Client: The target is Gp206: MNKVTVLLERSPYRYVSVGILDNGYPDYRIQKFDEWTKRYKDMYLCDNAMQIDTAMEDFEYTKWLDPDPEVGAYRKWN
The starting nanobody, numbered sequentially along its chain, is: QVQLVESGGGLVQAGGSLRLSCAVSGRLSRYSAVGWFRQAPGKEREFVATISWSDGSTLYADSVKGRFTISRDTAKNMVFLQMNSLKIEDTALYYCAVTFALEGLDSIPPELAPYWGQGTQVTVSS

Predicted complex (target, then binder):
């Protein structure tokens, strides 16, 4: 069972820790709320505490990490 | 990045008091908390207390409430743990750590904390 600890929520994102990596360091992630499934999904897997702390302090950095911007989106056959 | 140095450990009789200090160097954010964890021989590291870096809010493990007090000196970038009414079961290696300030939790899991000191030994004798 994966335990998710929410460090900060700033819609549509939340910043979480989901456990311990194999190297013993915390597994930090940025998740984004998916309106279709009504669930938070992993958006970015952070490498270290500095990266997630930077994203928590700088919302523009969080948005820059988001691979699925809504503006100007091209829709393919899906 | 962030370094933590504990001091103030030692041998003390049950019922006595001891004050631990933690010097913090490096950058902490408004989402950071600094806290104390402890590990007795043969046991897992357990949460003792934290203090939020932004507003000084505190959280204590049930086993130490009313006996231990965490505090900070923002001018000196230091965190303290005042331990009163010490019991034999408080014997452990005490670690200072940086973690995150979380609302609504009863404890902070050690696996959340990215930065740790080397520890200072507290031994309580009968």
């Amino acid at each position: 069972m994966n335990k998710v600890t929410v460090l900060l929520e700033r819609s549509p994102y939340r910043y979480v820790s989901v456990g311990i990596l194999d190297n013993g360091y915390p597994d930090y992630r940025i998740q984004k709320f998916d309106e279709w499934t009504k669930r938070y999904k992993d958006m970015y897997l952070c490498d270290n505490a500095m990266q997630i702390d930077t994203a928590m302090e700088d919302f523009e950095y969080t948005k820059w990490l988001d691979p699925d911007p809504e503006v100007g989106a091209y829709r393919k056959w899906n | 990045q962030v370094q933590l140095v504990e001091s103030g450990g030692g041998l003390v009789q049950a019922g006595g008091s001891l004050r631990l200090s933690c010097a913090v160097s490096g950058r902490l954010s408004r989402y950071s908390a600094v806290g104390w964890f402890r590990q007795a021989p043969g046991k897992e590291r357990e949460f003792v207390a934290t203090i939020s870096w932004s507003d000084g809010s505190t959280l204590y493990a049930d086993s130490v409430k009313g006996r231990f007090t965490i505090s900070r000196d923002t001018a000196k970038n230091m965190v303290f743990l005042q331990m009163n009414s010490l019991k034999i079961e408080d014997t452990a290696l005490y670690y200072c750590a940086v973690t995150f300030a979380l609302e609504g939790l009863d404890s902070i899991p050690p696996e959340l904390a990215p930065y740790w000191g080397q520890g200072t030994q507290v031994t309580v004798s009968s």
Where do they meet?

Consultant: The target offers strand residues, including Thr5, Leu7 and Tyr28, and a helical stretch from Ala49 to Glu57. The binder engages them through CDR1, around position 30, and CDR3, around 100 to 115. All structures and binding effects here are computed predictions, not laboratory measurements.

Client: Each design mutates the incumbent, the best binder so far. In CDR3, Leu112 rests against target Thr5 and Leu7, its backbone hydrogen-bonded to Tyr28. Does tryptophan in its place reduce predicted binding?

Consultant: Yes, predicted binding falls sharply. No reliable pose emerges, perhaps because the indole is too bulky.

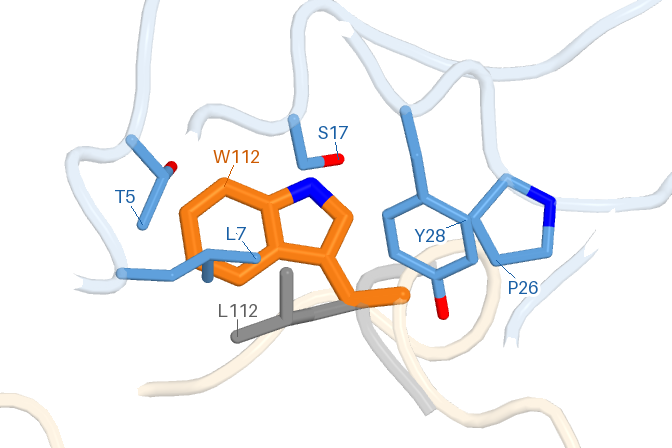
Tryptophan in place of Leu112, overlaid on the earlier pose, with the old side chain gray, the new orange, and target residues including Thr5, Leu7 and Tyr28 blue. In every panel, a dashed line is a polar contact in that particular model; the text follows the consensus of the predictions, so the two can differ.

Client: Binder Phe100 contacts target Leu7, Tyr28 and Met56. Does isoleucine there reduce computed affinity?

Consultant: Yes, predicted affinity drops steeply. The placement becomes uncertain, suggesting this hydrophobic patch needs a ring's broad face.

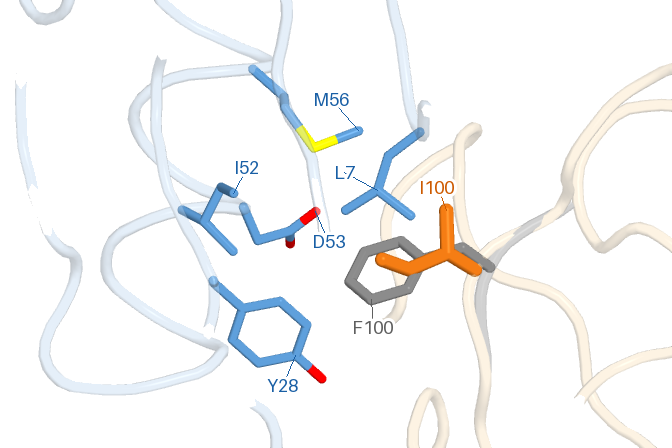
Isoleucine in place of Phe100, overlaid near target Leu7, Tyr28 and Met56.

Client: Take valine in place of Ser29, tryptophan in place of Phe100 and glycine in place of Leu102. The serine hydrogen-bonds to target Asp53, and the leucine shares Leu7 with the phenylalanine. Is predicted binding weaker or stronger?

Consultant: Much weaker, most likely. There is no dependable pose, and no mutation can be blamed individually.

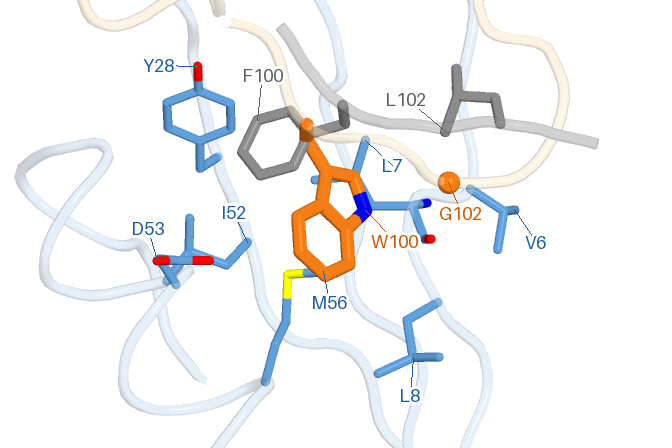
Tryptophan 100 and glycine 102, overlaid near target Leu7, Tyr28 and Met56.

Client: Binder Pro114 leans on target Ala49. Is isoleucine there better, worse or a tie?

Consultant: Worse, by prediction. The pose is unresolved; proline's rigidity may help shape CDR3.

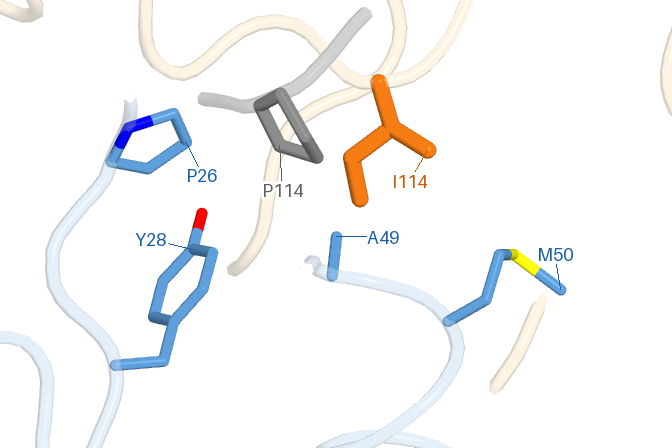
Isoleucine in place of Pro114, near target Ala49 and Met50.

Client: In CDR1, Ser32 makes no lasting contact. Does histidine in its place reduce modelled binding?

Consultant: No, predicted binding rises greatly, making this the incumbent. His32 and binder Tyr115 both gain hydrogen bonds to target Asp53, while binder Ser29 loses its own. Histidine probably reaches a carboxylate that the short serine at 32 cannot.

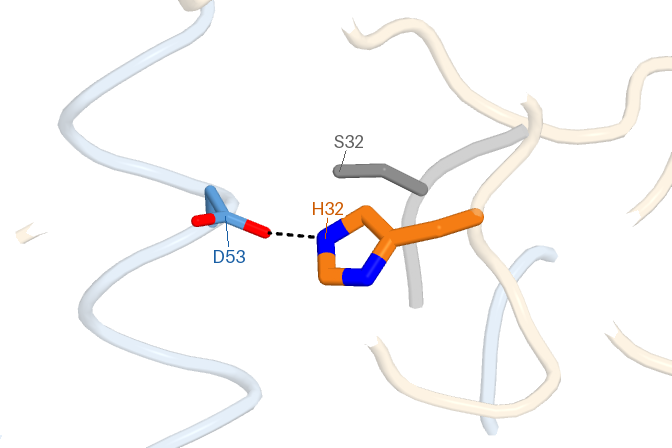
Histidine in place of Ser32, beside target Asp53.

Client: Consider isoleucine in place of Leu102, leucine in place of Pro109 and phenylalanine in place of Leu112. Those now touch, respectively, target Thr5, Ile20, and Ile20 with Pro26 and Tyr28. Is affinity expected to suffer?

Consultant: Yes, predicted affinity falls heavily. Ile102 adds target Leu7, Leu109 only grazes Ile20, and Phe112 keeps leucine's partners. These contacts don't explain so large a loss.

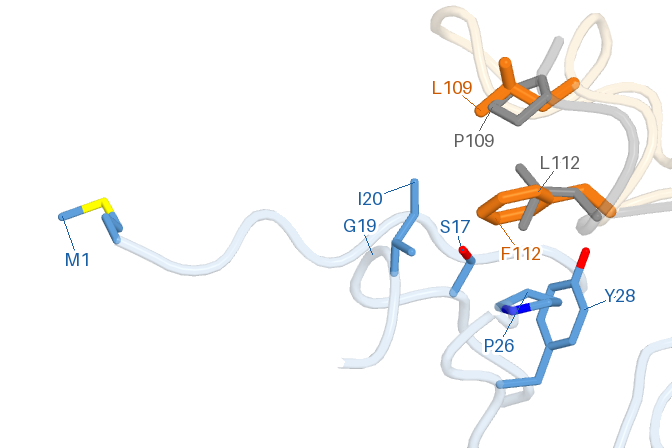
Phenylalanine 112 and leucine 109, near target Ile20, Pro26 and Tyr28.

Client: What about glutamine in place of His32, aspartate in place of Gly104 and arginine in place of Tyr115? His32 and Tyr115 bond to target Asp53, and Gly104 brushes Lys3. Is computed binding weaker or stronger?

Consultant: Far weaker, the prediction says, with no convincing pose. Replacing both of Asp53's partners may matter, though neither change is isolated.

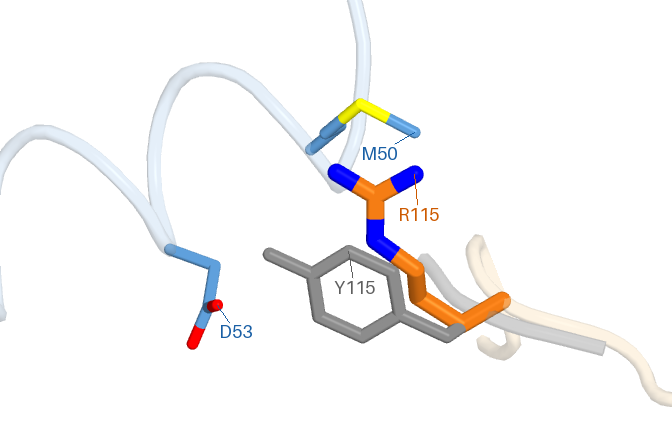
Arginine in place of Tyr115, overlaid near target Met50 and Asp53.

Client: Phe100 now also touches target Ile52 and Asp53. How would you tag tyrosine in its place?

Consultant: A predicted tie, so phenylalanine stays. The ring keeps most contacts and gains a hydrogen bond to target Asp53, but binder Tyr115 loses its own, plausibly an even trade.

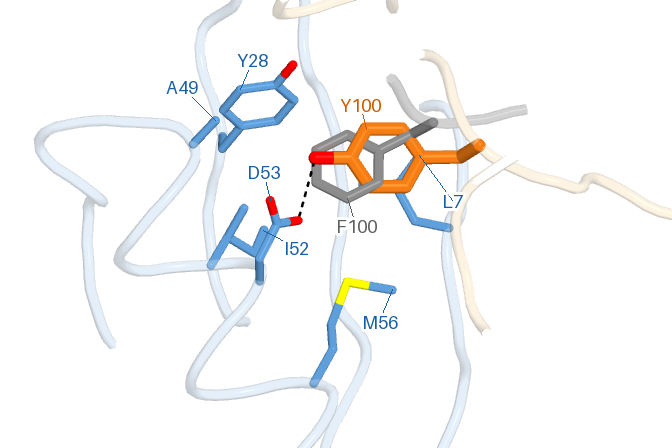
Tyrosine in place of Phe100, among target Leu7, Tyr28, Asp53 and Met56.

Client: Take isoleucine in place of Tyr31, tyrosine in place of Leu102 and proline in place of Leu112. Tyr31 covers target Leu8 and Met56, Leu102 meets Thr5, and Leu112's backbone bonds to Tyr28. Is modelled binding reduced?

Consultant: Yes, severely, in the prediction. No pose is trustworthy. Proline lacks an amide hydrogen and could disrupt that backbone bond, but the other mutations may contribute.

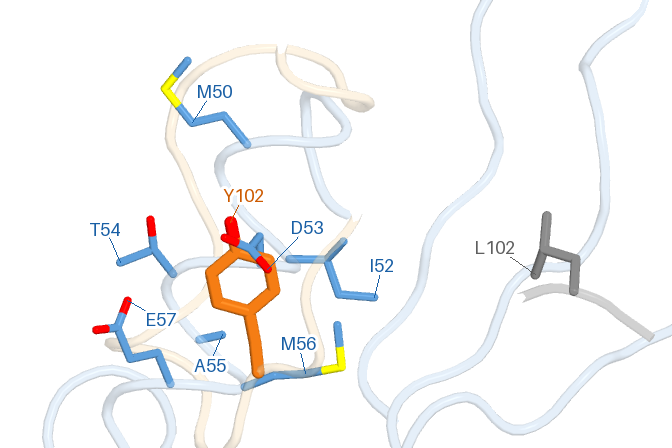
Tyrosine in place of Leu102, overlaid near target Asp53, Met56 and Glu57.

Client: In CDR3, Leu105 has no regular partner. Does tyrosine there reduce computed affinity?

Consultant: No, predicted affinity increases, and this becomes the incumbent. Tyr105 skims target Lys3, Thr5, Ser17 and Gly19. It may cover more strand surface, though such light contacts are a thin explanation.

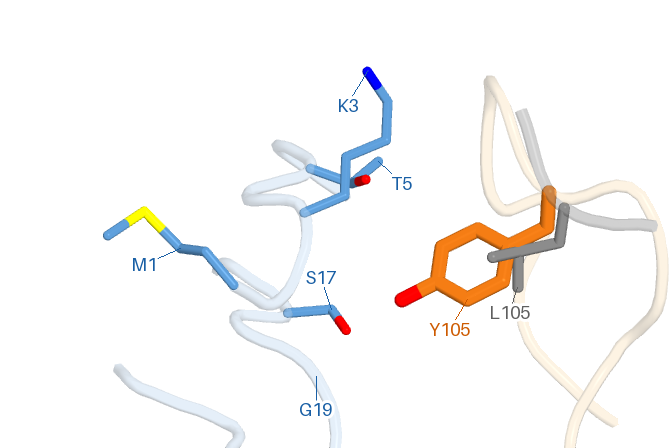
Tyrosine in place of Leu105, near target Lys3, Thr5, Ser17 and Gly19.

Client: Leu112 lies against target Ile20, Pro26 and Tyr28. With isoleucine there, is predicted binding weaker or stronger?

Consultant: Probably neither; predictions are roughly equal, so leucine stays. The binder shifts, setting Ile112 against target Thr5, Leu7 and Ser17. Similar size and the preserved backbone bond to Tyr28 may explain the tolerance.

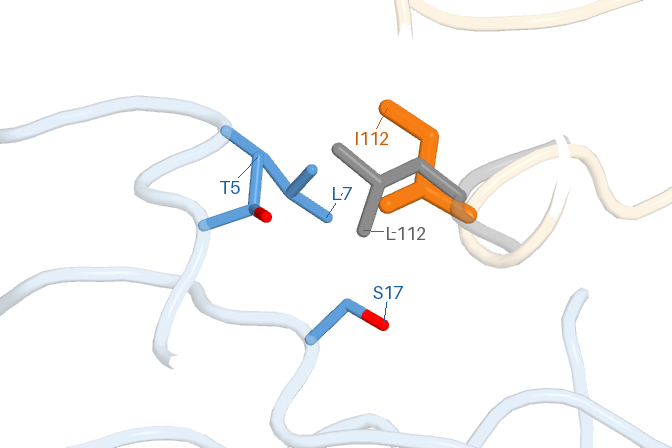
Isoleucine in place of Leu112, old binder overlaid, near target Thr5, Leu7 and Ser17.

Client: Consider arginine in place of Tyr31, leucine in place of Gly104 and proline in place of Leu112. Tyr31 touches target Leu8, Met56 and Glu57, Gly104 grazes Lys3, and Leu112 bonds to Tyr28. Better, worse or tie?

Consultant: Much worse, as modelled, with no settled pose. Losing Tyr31 and introducing Pro112 again coincide, so their effects remain entangled.

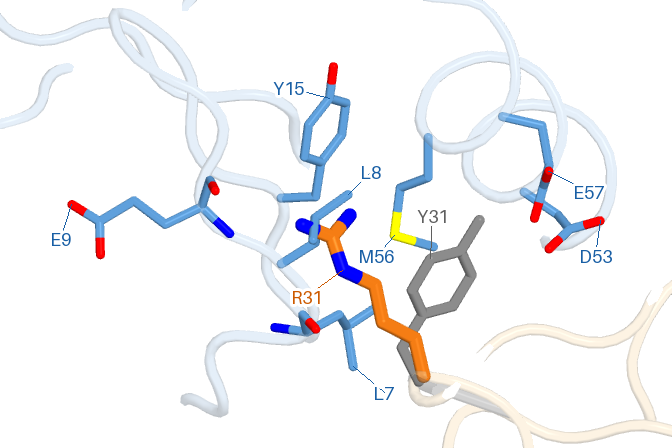
Arginine in place of Tyr31, overlaid near target Leu8, Met56 and Glu57.

Client: Binder Tyr115 rests on target Met50 and hydrogen-bonds to Asp53. Is phenylalanine there expected to reduce binding?

Consultant: Yes, predicted binding drops markedly. The binder moves, and Phe115 touches only target Ala49. The missing hydroxyl probably helps anchor this incumbent at Asp53.

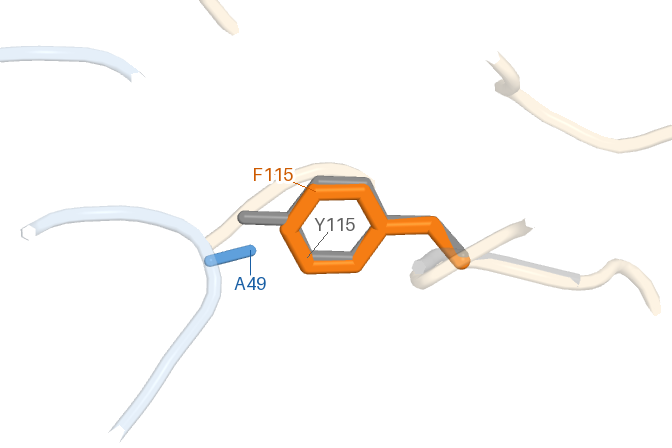
Phenylalanine in place of Tyr115, old binder overlaid, beside target Ala49.

Client: Take glutamine in place of Phe100, histidine in place of Glu111 and valine in place of Pro114. These touch the target's patch around Leu7, its Ile20, and its Ala49 and Met50, respectively. Does modelled affinity fall?

Consultant: Yes, a large fall is predicted, and the docking is uncertain. Losing the ring or the proline could contribute, since other substitutions at each also hurt.

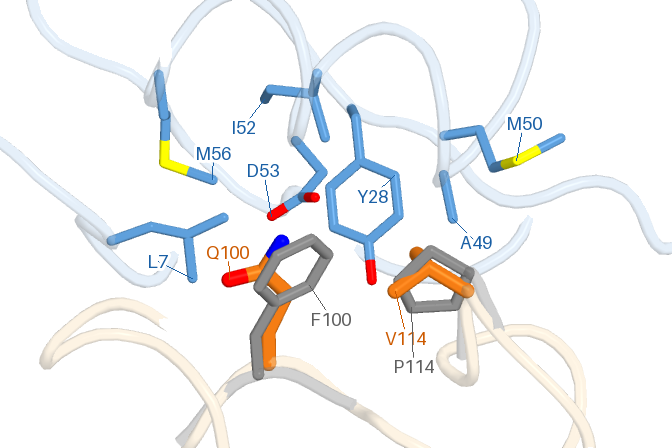
Glutamine 100 and valine 114, overlaid near target Leu7, Tyr28 and Ala49.

Client: And proline in place of Tyr115, the partner of target Met50 and Asp53: is computed binding weaker or stronger?

Consultant: Much weaker, by prediction, with no credible pose. Proline removes both ring and hydroxyl, and may also distort the backbone.

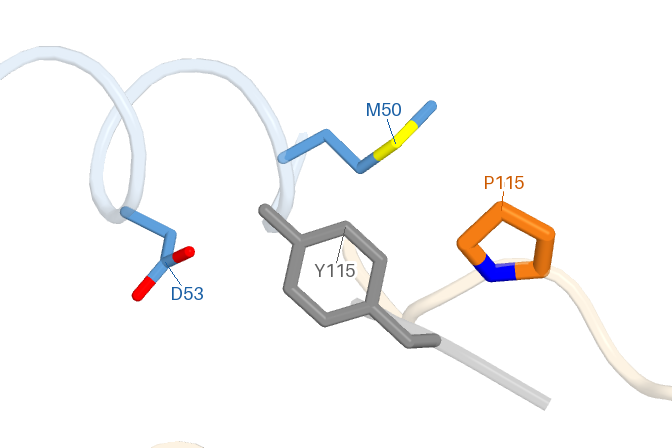
Proline in place of Tyr115, overlaid near target Met50 and Asp53.

Client: In CDR1, Arg27 has no persistent contact. How would you tag histidine there?

Consultant: Worse, computationally. His27 hydrogen-bonds to target Glu57, but the pose shifts: binder Phe100 leaves target Ile52 and Asp53, and binder Arg30 approaches the like-charged target Arg10. Those costs may outweigh the bond.

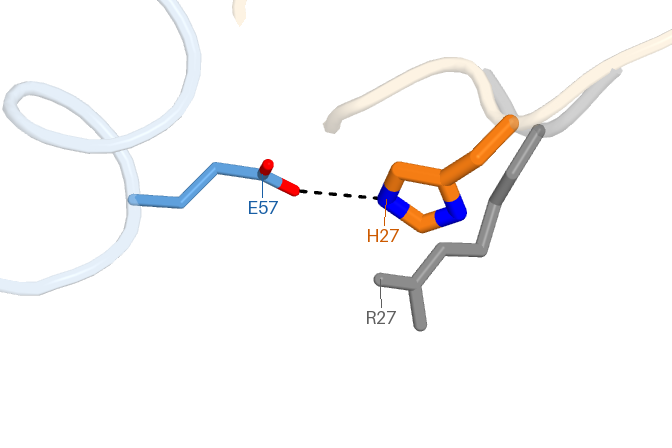
Histidine in place of Arg27, old binder overlaid, beside target Glu57.

Client: Does serine in place of Phe100, which spans target Leu7, Tyr28 and Met56, reduce modelled binding?

Consultant: Yes, predicted binding collapses. No firm pose appears; small, polar serine presumably leaves that patch uncovered.

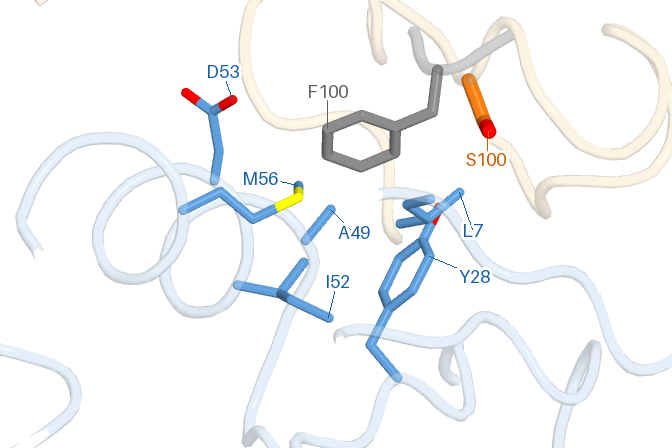
Serine in place of Phe100, overlaid near target Leu7, Tyr28 and Met56.

Client: Consider tyrosine in place of Phe100, proline in place of Glu103 and isoleucine in place of Leu112. Phe100 covers that same patch, Glu103 brushes target Lys3 and Thr5, and Leu112 meets Ile20, Pro26 and Tyr28. Does computed affinity decrease?

Consultant: No, it is predicted to increase, giving a new incumbent. In a shifted pose, Tyr100 hydrogen-bonds to target Asp53, Ile112 meets Thr5 and Ser17, and Pro103 makes no steady contact. The tyrosine and isoleucine each tied alone, so loop stiffening by proline or a combined effect is plausible, but neither is established.

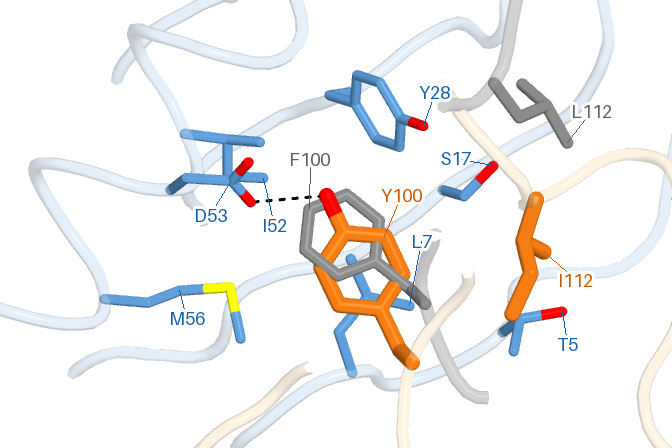
Tyrosine 100 and isoleucine 112, near target Thr5, Ser17, Tyr28 and Asp53.

Client: Binder Tyr100 now covers target Leu7, Tyr28 and Met56 while bonding to Asp53. With arginine there, is predicted binding weaker or stronger?

Consultant: Far weaker, most likely. No clear pose forms. Arginine could pair with Asp53, but its charge probably suits the hydrophobic surroundings poorly.

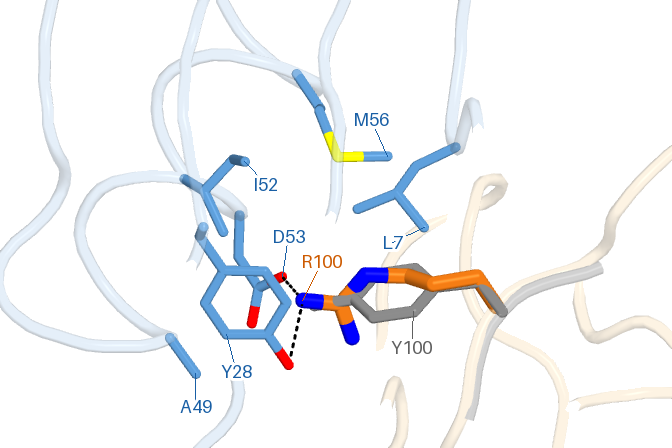
Arginine in place of Tyr100, near target Leu7, Tyr28, Asp53 and Met56.

Client: Which design is best overall?

Consultant: The one carrying His32, Tyr100, Pro103, Tyr105 and Ile112. It is predicted to bind far better than the start, with a confidently modelled interface.
Its sequence is: QVQLVESGGGLVQAGGSLRLSCAVSGRLSRYHAVGWFRQAPGKEREFVATISWSDGSTLYADSVKGRFTISRDTAKNMVFLQMNSLKIEDTALYYCAVTYALPGYDSIPPEIAPYWGQGTQVTVSS

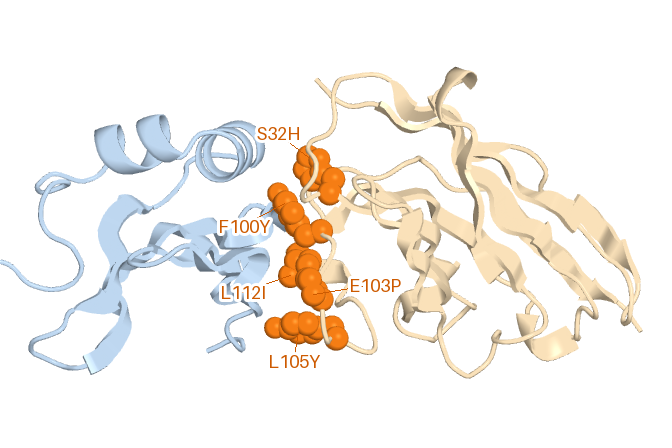
The final complex, target pale blue and binder pale orange, with side chains that differ from the start as orange spheres.

Client: What does this target want from a binder?

Consultant: The predictions favor phenylalanine or tyrosine at binder position 100, over target Leu7, Tyr28 and Met56, and hydrogen-bond donors around target Asp53, especially binder His32. They favor leucine or isoleucine at 112, with its backbone bond to target Tyr28, tyrosine at 105, and keeping Arg27, Pro114 and Tyr115, although that tyrosine ends up touching only target Ala49. Binder Tyr31 covers target Leu8 and Met56, and binder Arg30 forms a salt bridge with Glu57, but neither is changed in isolation.

The predictions disfavor nonaromatic residues at 100, tryptophan at 112, and phenylalanine or proline at 115. Proline at 112 is suspect too, though it appears only alongside other mutations.